The starting design is an antibody Fv modelled against a DUF3297 family protein from Acetobacteraceae. All structures and binding effects described here are predicted, not measured.

Target sequence: MTDANLPDRLSTDPSSPFHDAELLARGIGIRFRGAERTNVEEYCVSEGWVRVSLGNKVDRKGKPLTMKLTGPVEPYLREQD

Starting design: VH: QVQLVQSGAEVKKPGSSVKVSCKASGGSISSYLISWVRQAPGQGLEWMGWIIPIVGITNYAQKFQGRVIITADESSNTAYMELNSLKSEDTAVYYCAKGSFYLDESGSIIPSPIMEIWGQGTMVTVSS VL: DIVLTQTPLSLPVSLGDQASISCRSSQSLLAGSGNNYLHWYLQKPGQSPKLLIYKASNRASGVPDRFSGSGSGTDFTLKISRVEAEDLGVYFCSQDWDTTGITFGAGTKLELK

Structure prediction before any mutation:
């Protein structure tokens, strides 16, 4: 399934202006630097970054820590066949 | 005032491994991003990977994925680079270098791998 | 990987000359922030590299103002307004636009004629 219609920026955070629950429900994959990357919470193609979760690590308020990695980003809809 | 002091030169046989240390002084390694870069004799610079010790996250250059392991020990203020399955083409000076990281508005860690301070280098010679 | 092409590879000079070194990137290094993620390092003979210029045009601490960086996107230039003996060595450009795929140019050797 090719993905020309995916937005430039998409977030799993419901409070984000870039959140789209219906699109996320279809299953979004991310290739970063040409390889599949999991734990991506947000991407931006035009700015060239992904925001990734750091697993079990949290900040002082108990929020999951994330890291923004820059580089080539290719979002796609996952195969459902 | 931050300094990075590396372990001494090593001579290795093909197929073996090497582990180079990089001890920081004048600051805590927990507040740094540490890169490893190598330089074969008479050649240019080649990035191998980095670590952000406070979160324990590494990223490796694709060429070295599977052969390099970068670690840090906060109690000794020391980073390490281990390169496995050595070949003669791995003969090089190996550098550690300090970069930074910062937080963005959303609280995410942003790597800043600009190599601000470099160790003195460690010569690793791989010969039969 | 992002390829950085430096020209020239060797730059013979006399002391007091102006020197100019080019770095061309295979893709834009200009981020949405407006920053160019292109940096310059100098490796003097027998020494480790040292940071000279970061983000295309910012001099690192202790770097004399005779060094200047310019350019944006894919084309970058390092200039030395008046070469001194302590400036001799190999100059490398580097990018961290891709923070997980850092690359260097091949280097430009600044040497006496």
């Amino acid at each position: 399934m090719t993905d020309a219609n995916l937005p430039d920026r998409l977030s799993t955070d419901p409070s984000s202006p870039f959140h789209d629950a219906e699109l996320l429900a279809r299953g979004i994959g991310i290739r970063f630097r040409g390889a599949e990357r999991t734990n991506v919470e947000e991407y931006c193609v035009s700015e060239g970054w992904v925001r990734v979760s750091l697993g079990n690590k949290v900040d002082r308020k108990g929020k999951p820590l994330t890291m923004k990695l820059t580089g080539p980003v290719e979002p796609y809809l996952r195969e459902q066949d | 005032q931050v300094q990075l002091v590396q372990s001494g030169a090593e001579v290795k046989k093909p197929g073996s491994s090497v582990k180079v240390s990089c001890k920081a002084s004048g600051g805590s390694i927990s507040s740094y991003l540490i890169s490893w870069v190598r330089q074969a004799p008479g050649q240019g610079l080649e990035w191998m990977g980095w670590i952000i010790p406070i979160v324990g996250i590494t990223n490796y250059a694709q060429k070295f994925q599977g052969r390099v392991i970068i670690t840090a020990d906060e109690s000794s203020n020391t980073a390490y680079m281990e390169l496995n399955s050595l070949k003669s083409e791995d003969t090089a000076v190996y550098y550690c270098a300090k970069g930074s990281f910062y937080l963005d508005e959303s609280g995410s860690i942003i790597p800043s791998p600009i190599m601000e301070i470099w160790g003195q280098g460690t010569m690793v010679t791989v010969s039969s | 990987d992002i390829v950085l092409t430096q020209t020239p590879l060797s730059l013979p000079v006399s002391l007091g000359d102006q020197a100019s070194i080019s770095c061309r990137s295979s893709q834009s290094l200009l981020a949405g922030s407006g920053n160019n993620y292109l940096h310059w390092y100098l490796q003097k003979p027998g020494q480790s590299p040292k940071l000279l210029i970061y983000k295309a045009s910012n001099r690192a601490s202790g770097v004399p103002d005779r060094f200047s960086g310019s350019g944006s996107g894919t084309d970058f230039t390092l200039k030395i307004s008046r070469v001194e003996a302590e400036d001799l060595g190999v100059y490398f450009c580097s990018q961290d636009w891709d923070t997980t795929g850092i690359t260097f140019g091949a280097g430009t050797k600044l040497e006496l004629k």

Numbering runs sequentially along each chain, and binder residues are marked VH or VL.

The Fv lies along the target strand from T66 to T70. In CDR-H3, VH I109 forms backbone hydrogen bonds with target T66 and K68, while VH D104, S106 and S108 engage target R51. VH I57, I109 and P111 pack against target M67. Farther along, CDR-L3 meets target L69 and T70, and VL D1 and D98 form salt bridges with target R33. Each mutant is built on the parent sequence, the best design up to that point.

## Mutant 1

Relative to the parent sequence, VH I52D/S108N is predicted to make a much poorer binder. No reliable pose emerges. In the parent, VH I52 grazes target M67, and VH S108 hydrogen-bonds to target R51 and T66. A charge beside methionine may be unfavorable, or asparagine may fit badly in the serine's place.

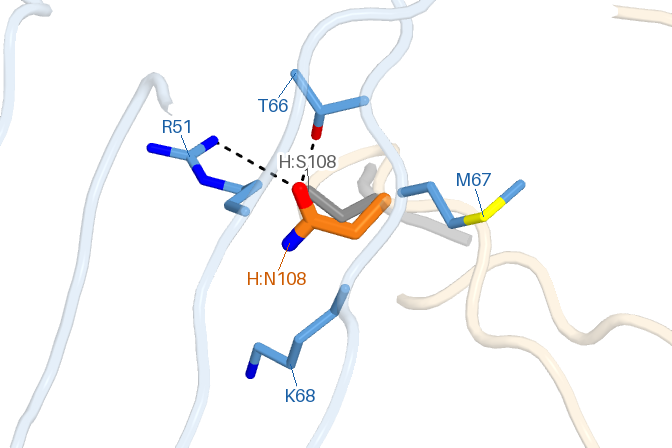
VH S108N near target R51, T66, M67 and K68, with the old side chain gray, the new one orange and target residues blue. Throughout, dashed lines are the polar contacts of just the one model drawn; the description keeps to bonds found in a majority of the models.

## Mutant 2

The binder bearing VH I109Y/P111F falls far below the parent sequence in predicted binding. Both original residues pack on target M67, and VH I109 also pairs with the strand's backbone. The mutant has no dependable pose, but crowding by the aromatic rings is a plausible explanation.

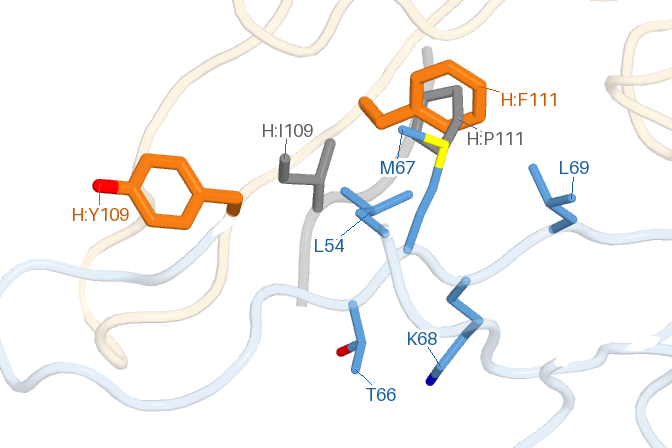
VH I109Y/P111F overlaid on the parent's pose, near target L54, T66, M67 and K68.

## Mutant 3

Compared with the parent sequence, the VL W97F/T100E mutant is predicted to bind more tightly. VL E100 keeps the threonine's packing on target L69 and adds a salt bridge to target R37. VL F97 rests on target T70, giving up the tryptophan's backbone hydrogen bond there and its packing on G48, G71 and P72.

Elsewhere, VH W50 gains contact with target M67, while the links from VH S106 to target R51 and VL D1 to target R33 disappear. The new charge pair is an attractive explanation, though the mutations are not separated. Both are carried forward.

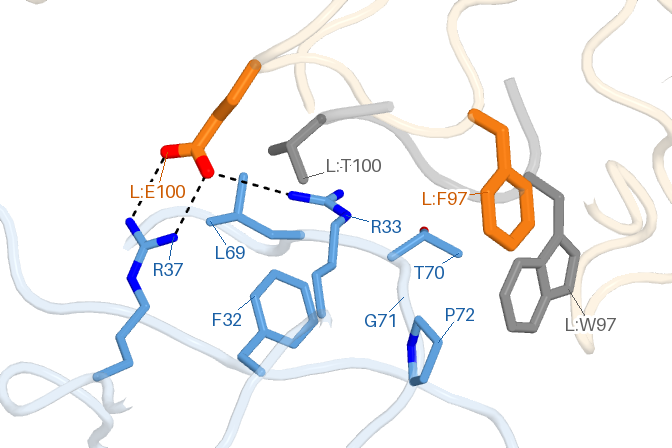
VL W97F/T100E near target R33, R37, L69 and T70.

## Mutant 4

The VH D104E mutant is expected to bind far less avidly than the parent sequence. Yet glutamate retains the salt bridge to target R51 and adds one to K68. Other contacts shift both ways, with VH W50, VH S108 and VL F97 losing packing. The longer side chain may displace the loop, although the contacts do not clearly explain so large a loss.

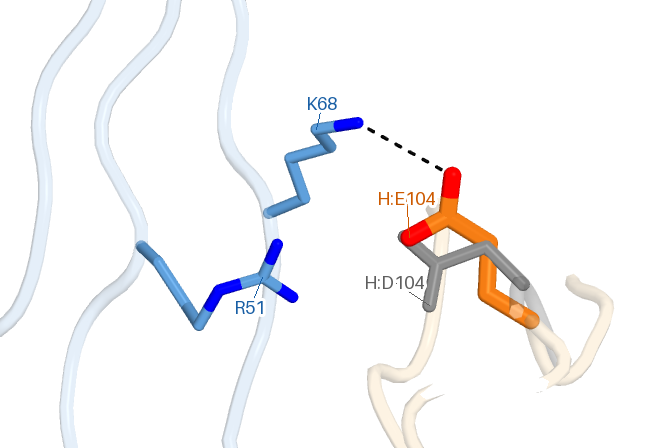
VH D104E beside target R51 and K68.

## Mutant 5

VH I57K/S108N is predicted to make a much poorer binder than the parent sequence, with no trustworthy pose. Lysine puts a charge where VH I57 packed on the hydrophobic target L54. Asparagine again replaces the serine that bonds to target R51 and T66, so either mutation could be responsible.

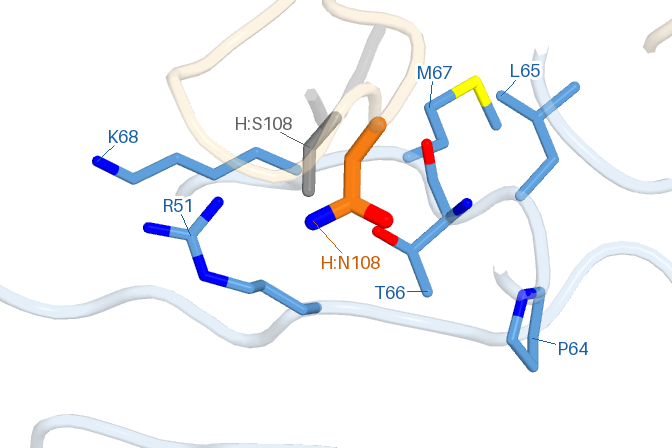
VH S108N overlaid on the parent's pose, near target R51, T66, M67 and K68.

## Mutant 6

The binder bearing VH D104S/S108R is expected to underperform the parent sequence by a wide margin. Its placement is uncertain. The mutations remove the acid paired with target R51 and replace that arginine's hydrogen-bond partner with another positive charge, probably exchanging attraction for repulsion.

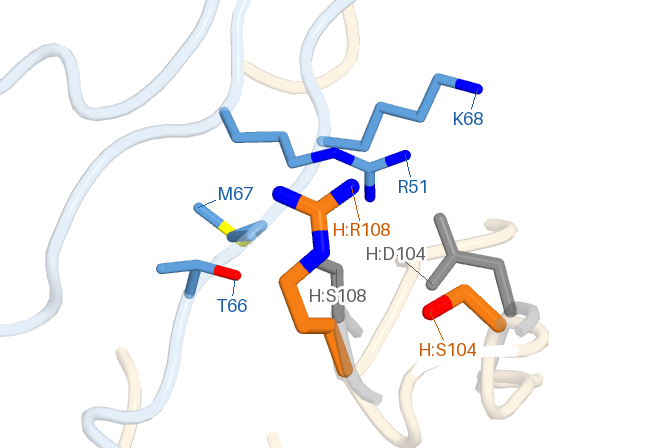
VH D104S/S108R overlaid on the parent's pose, near target R51, T66 and K68.

## Mutant 7

Against the parent sequence, VL D98L gives far weaker predicted binding and no reliable pose. VL D98 both packs on target R33 and forms a salt bridge with it. Leucine can offer packing but no charge, which suggests that the charge pair matters.

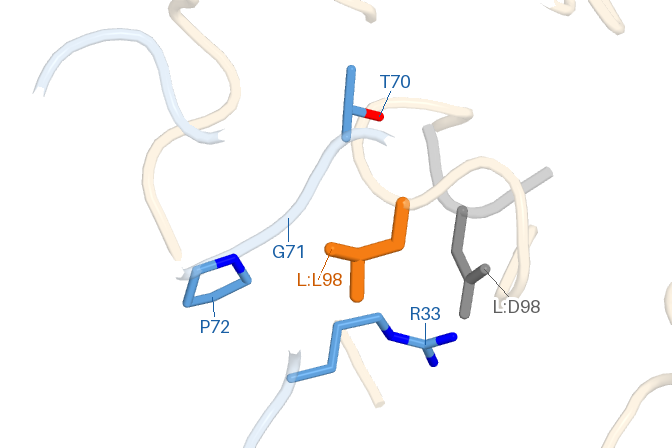
VL D98L near target R33, T70, G71 and P72.

## Mutant 8

The VH P113A mutant is predicted to bind more avidly than the parent sequence. Neither residue makes lasting contact with the target, so the contacts offer no explanation. Removing proline's backbone constraint may help CDR-H3 settle. The alanine joins the parent sequence.

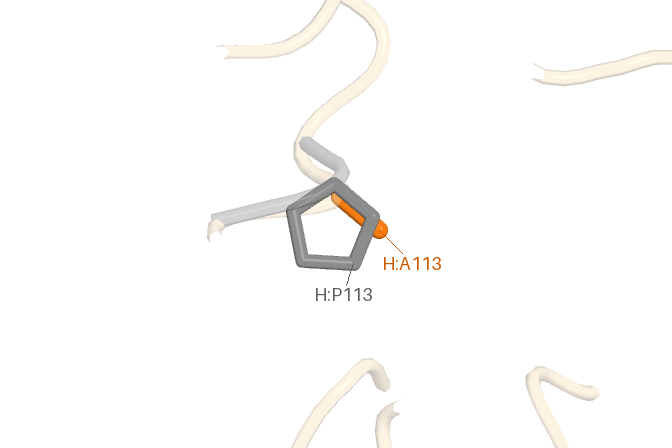
VH P113A, with no target residue close enough to draw.

## Mutant 9

Relative to the parent sequence, VH S108N/VL D98R is predicted to make a much poorer binder, lacking a dependable pose. Arginine reverses the charge facing target R33, while asparagine alters the hydrogen-bond partner of target R51 and T66. Every S108N mutant has fared badly, but each carries another potentially damaging mutation.

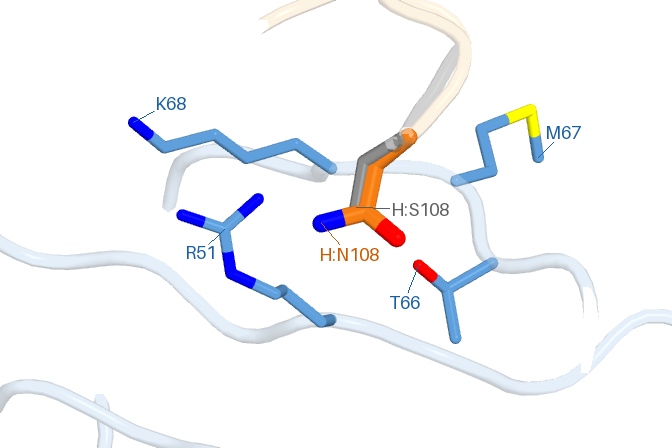
VH S108N overlaid on the parent's pose, near target R51, T66, M67 and K68.

## Mutant 10

The binder bearing VH W50M/I109L performs far worse than the parent sequence in the predictions. VH M50 loses the tryptophan's contact with target M67. VH L109 preserves the backbone hydrogen bonds and packing on M67 but no longer packs on target L65. Both replacements are hydrophobic, so side-chain shape appears to matter in this patch.

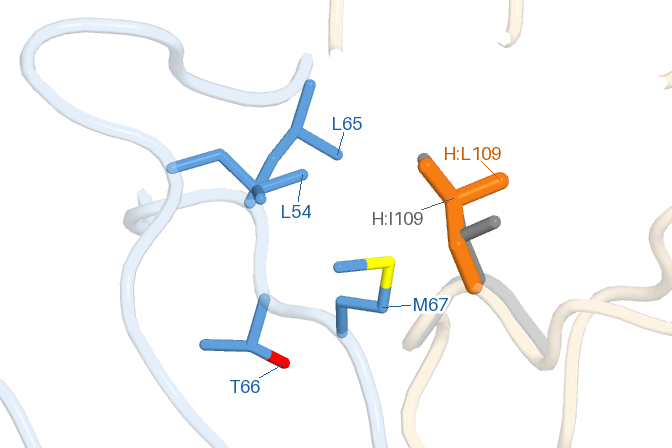
VH I109L near target L54, L65, T66 and M67.

## Mutant 11

Compared with the parent sequence, VL E100S is predicted to bind much more weakly, and its pose is unresolved. In this parent, VL E100 forms salt bridges with target R33 and R37 and packs on L69. Serine has neither the charge nor the reach, and this single mutation supports a substantial role for the glutamate.

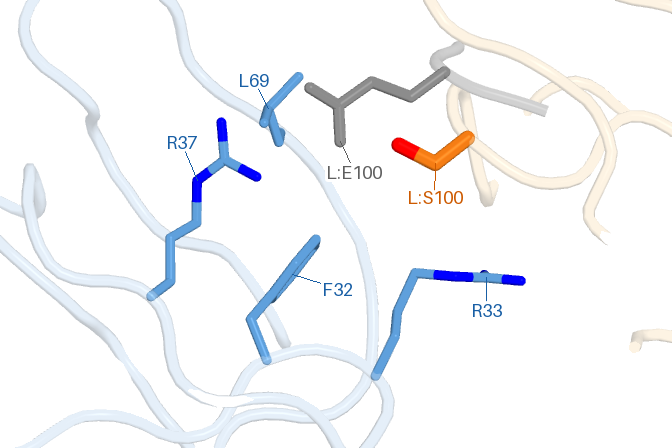
VL E100S near target F32, R33, R37 and L69.

## Mutant 12

The VH S106Y/I110Y mutant is expected to bind less avidly than the parent sequence. Where serine only brushed target R51, VH Y106 packs on it and hydrogen-bonds to target D13. VH Y110 packs on target K68, as isoleucine did. These contacts do not account for the decline.

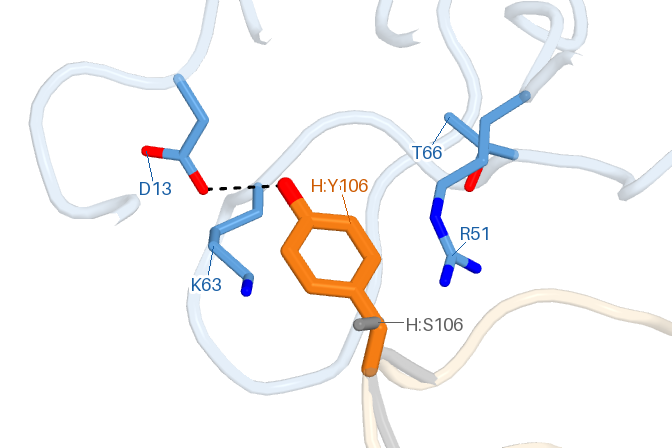
VH S106Y near target D13, R51, K63 and T66.

## Mutant 13

Relative to the parent sequence, VH S106Y/VL T99I is predicted to make a better binder. VH Y106 again packs on target R51 and bonds to D13, using both its ring and its hydroxyl. VL I99 only grazes target L69, much as threonine grazed L69 and R33.

The tyrosine plausibly contributes, and I110Y becomes the likelier cause of the preceding decline, although none of these mutations is tested alone. VH S106Y and VL T99I are both kept.

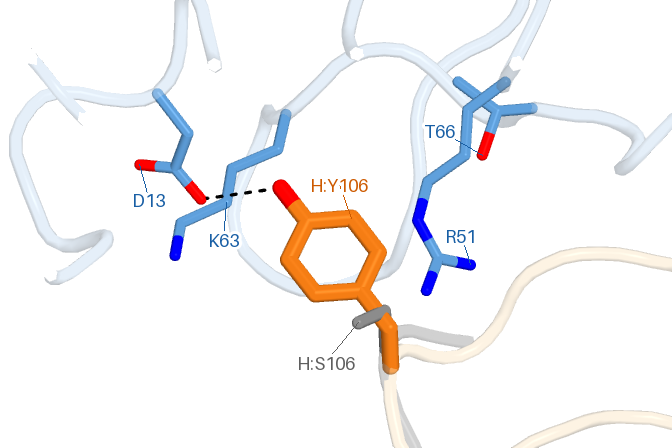
VH S106Y with neighboring target residues D13, R51, K63 and T66.

## Mutant 14

The binder bearing VH Y106D/VL F97W is expected to fall well short of the parent sequence. VH D106 gains a salt bridge to target R51, but loses the bond to D13 and approaches the like-charged target E42. VL W97 adds backbone hydrogen bonds to target R33 and T70 and packing on G71. Repulsion near E42 may outweigh these gains, though the tryptophan could also be costly.

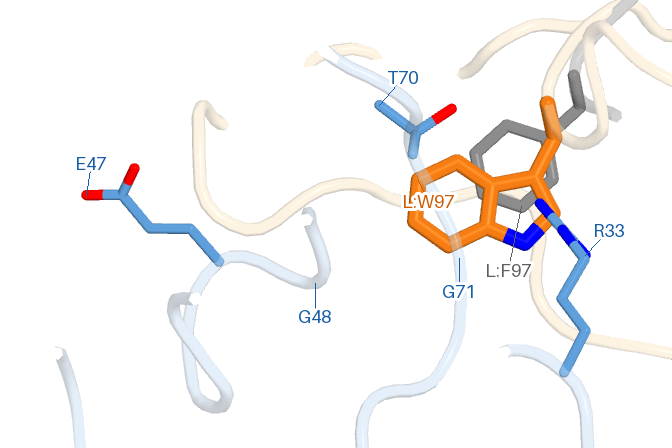
VL F97W near target R33, G48, T70 and G71.

## Mutant 15

Against the parent sequence, VH G107N/S108T gives weaker predicted binding. Glycine barely met the target, whereas VH N107 hydrogen-bonds to target D59 and the backbone of K63, P64 and T66. VH T108 keeps the bond to target T66 and gains packing, but loses the bond to R51. Meanwhile, VH D104 loses its salt bridge and VH Y106 its contacts with target D13 and R51. The new contacts seem to come at the expense of the network around R51.

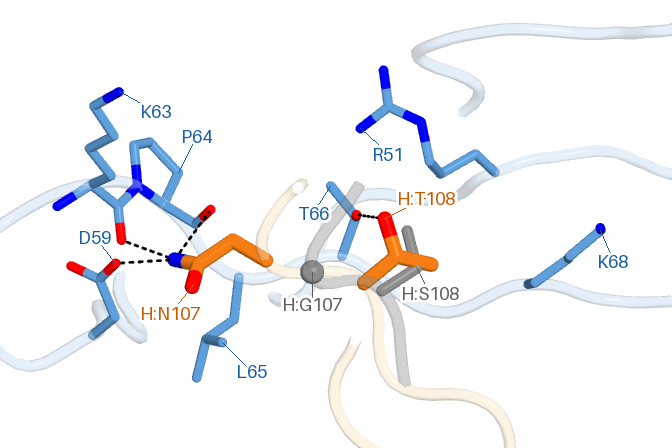
VH G107N/S108T near target R51, D59, K63, P64 and T66.

## What the target favors

The best design is mutant 13, carrying VH S106Y/P113A and VL W97F/T99I/T100E. Its interface is modelled with confidence, and it is predicted to bind far better than the starting design.

Final design: VH: QVQLVQSGAEVKKPGSSVKVSCKASGGSISSYLISWVRQAPGQGLEWMGWIIPIVGITNYAQKFQGRVIITADESSNTAYMELNSLKSEDTAVYYCAKGSFYLDEYGSIIPSAIMEIWGQGTMVTVSS VL: DIVLTQTPLSLPVSLGDQASISCRSSQSLLAGSGNNYLHWYLQKPGQSPKLLIYKASNRASGVPDRFSGSGSGTDFTLKISRVEAEDLGVYFCSQDFDIEGITFGAGTKLELK

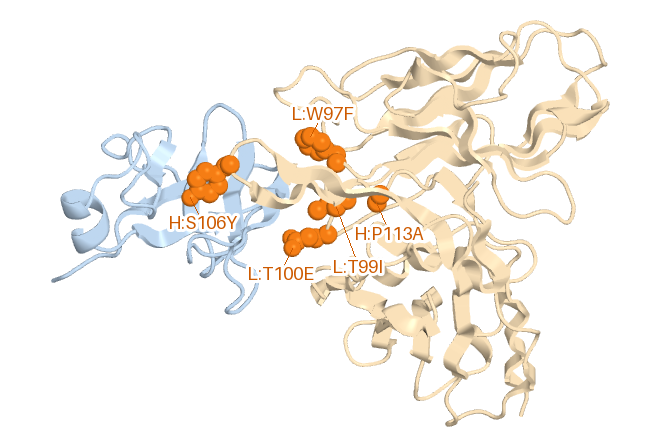
The final complex, with the target pale blue, the binder pale orange and side chains that differ from the start as orange spheres.

The predictions favor a binder that pairs with the target strand through the backbone of VH I109 and covers target L54, L65 and M67 with well-fitted hydrophobic residues: VH W50, I57, I109 and P111. Around target R51, they favor a short acid at VH 104, a small serine at VH 108 and a tyrosine at VH 106 that reaches target D13. Target R33 and R37 call for acids, supplied by VL D98 and E100, with VL F97 resting on target T70. Away from the contacts, alanine is preferred to proline at VH 113.

The changes to avoid are removing those acids, lengthening VH D104 and, on the evidence of paired mutations, enlarging VH S108, putting charge or extra bulk in the hydrophobic patch, or placing an acid near target E42. Additional contacts do not ensure better predicted binding, particularly when existing ones are lost to make room.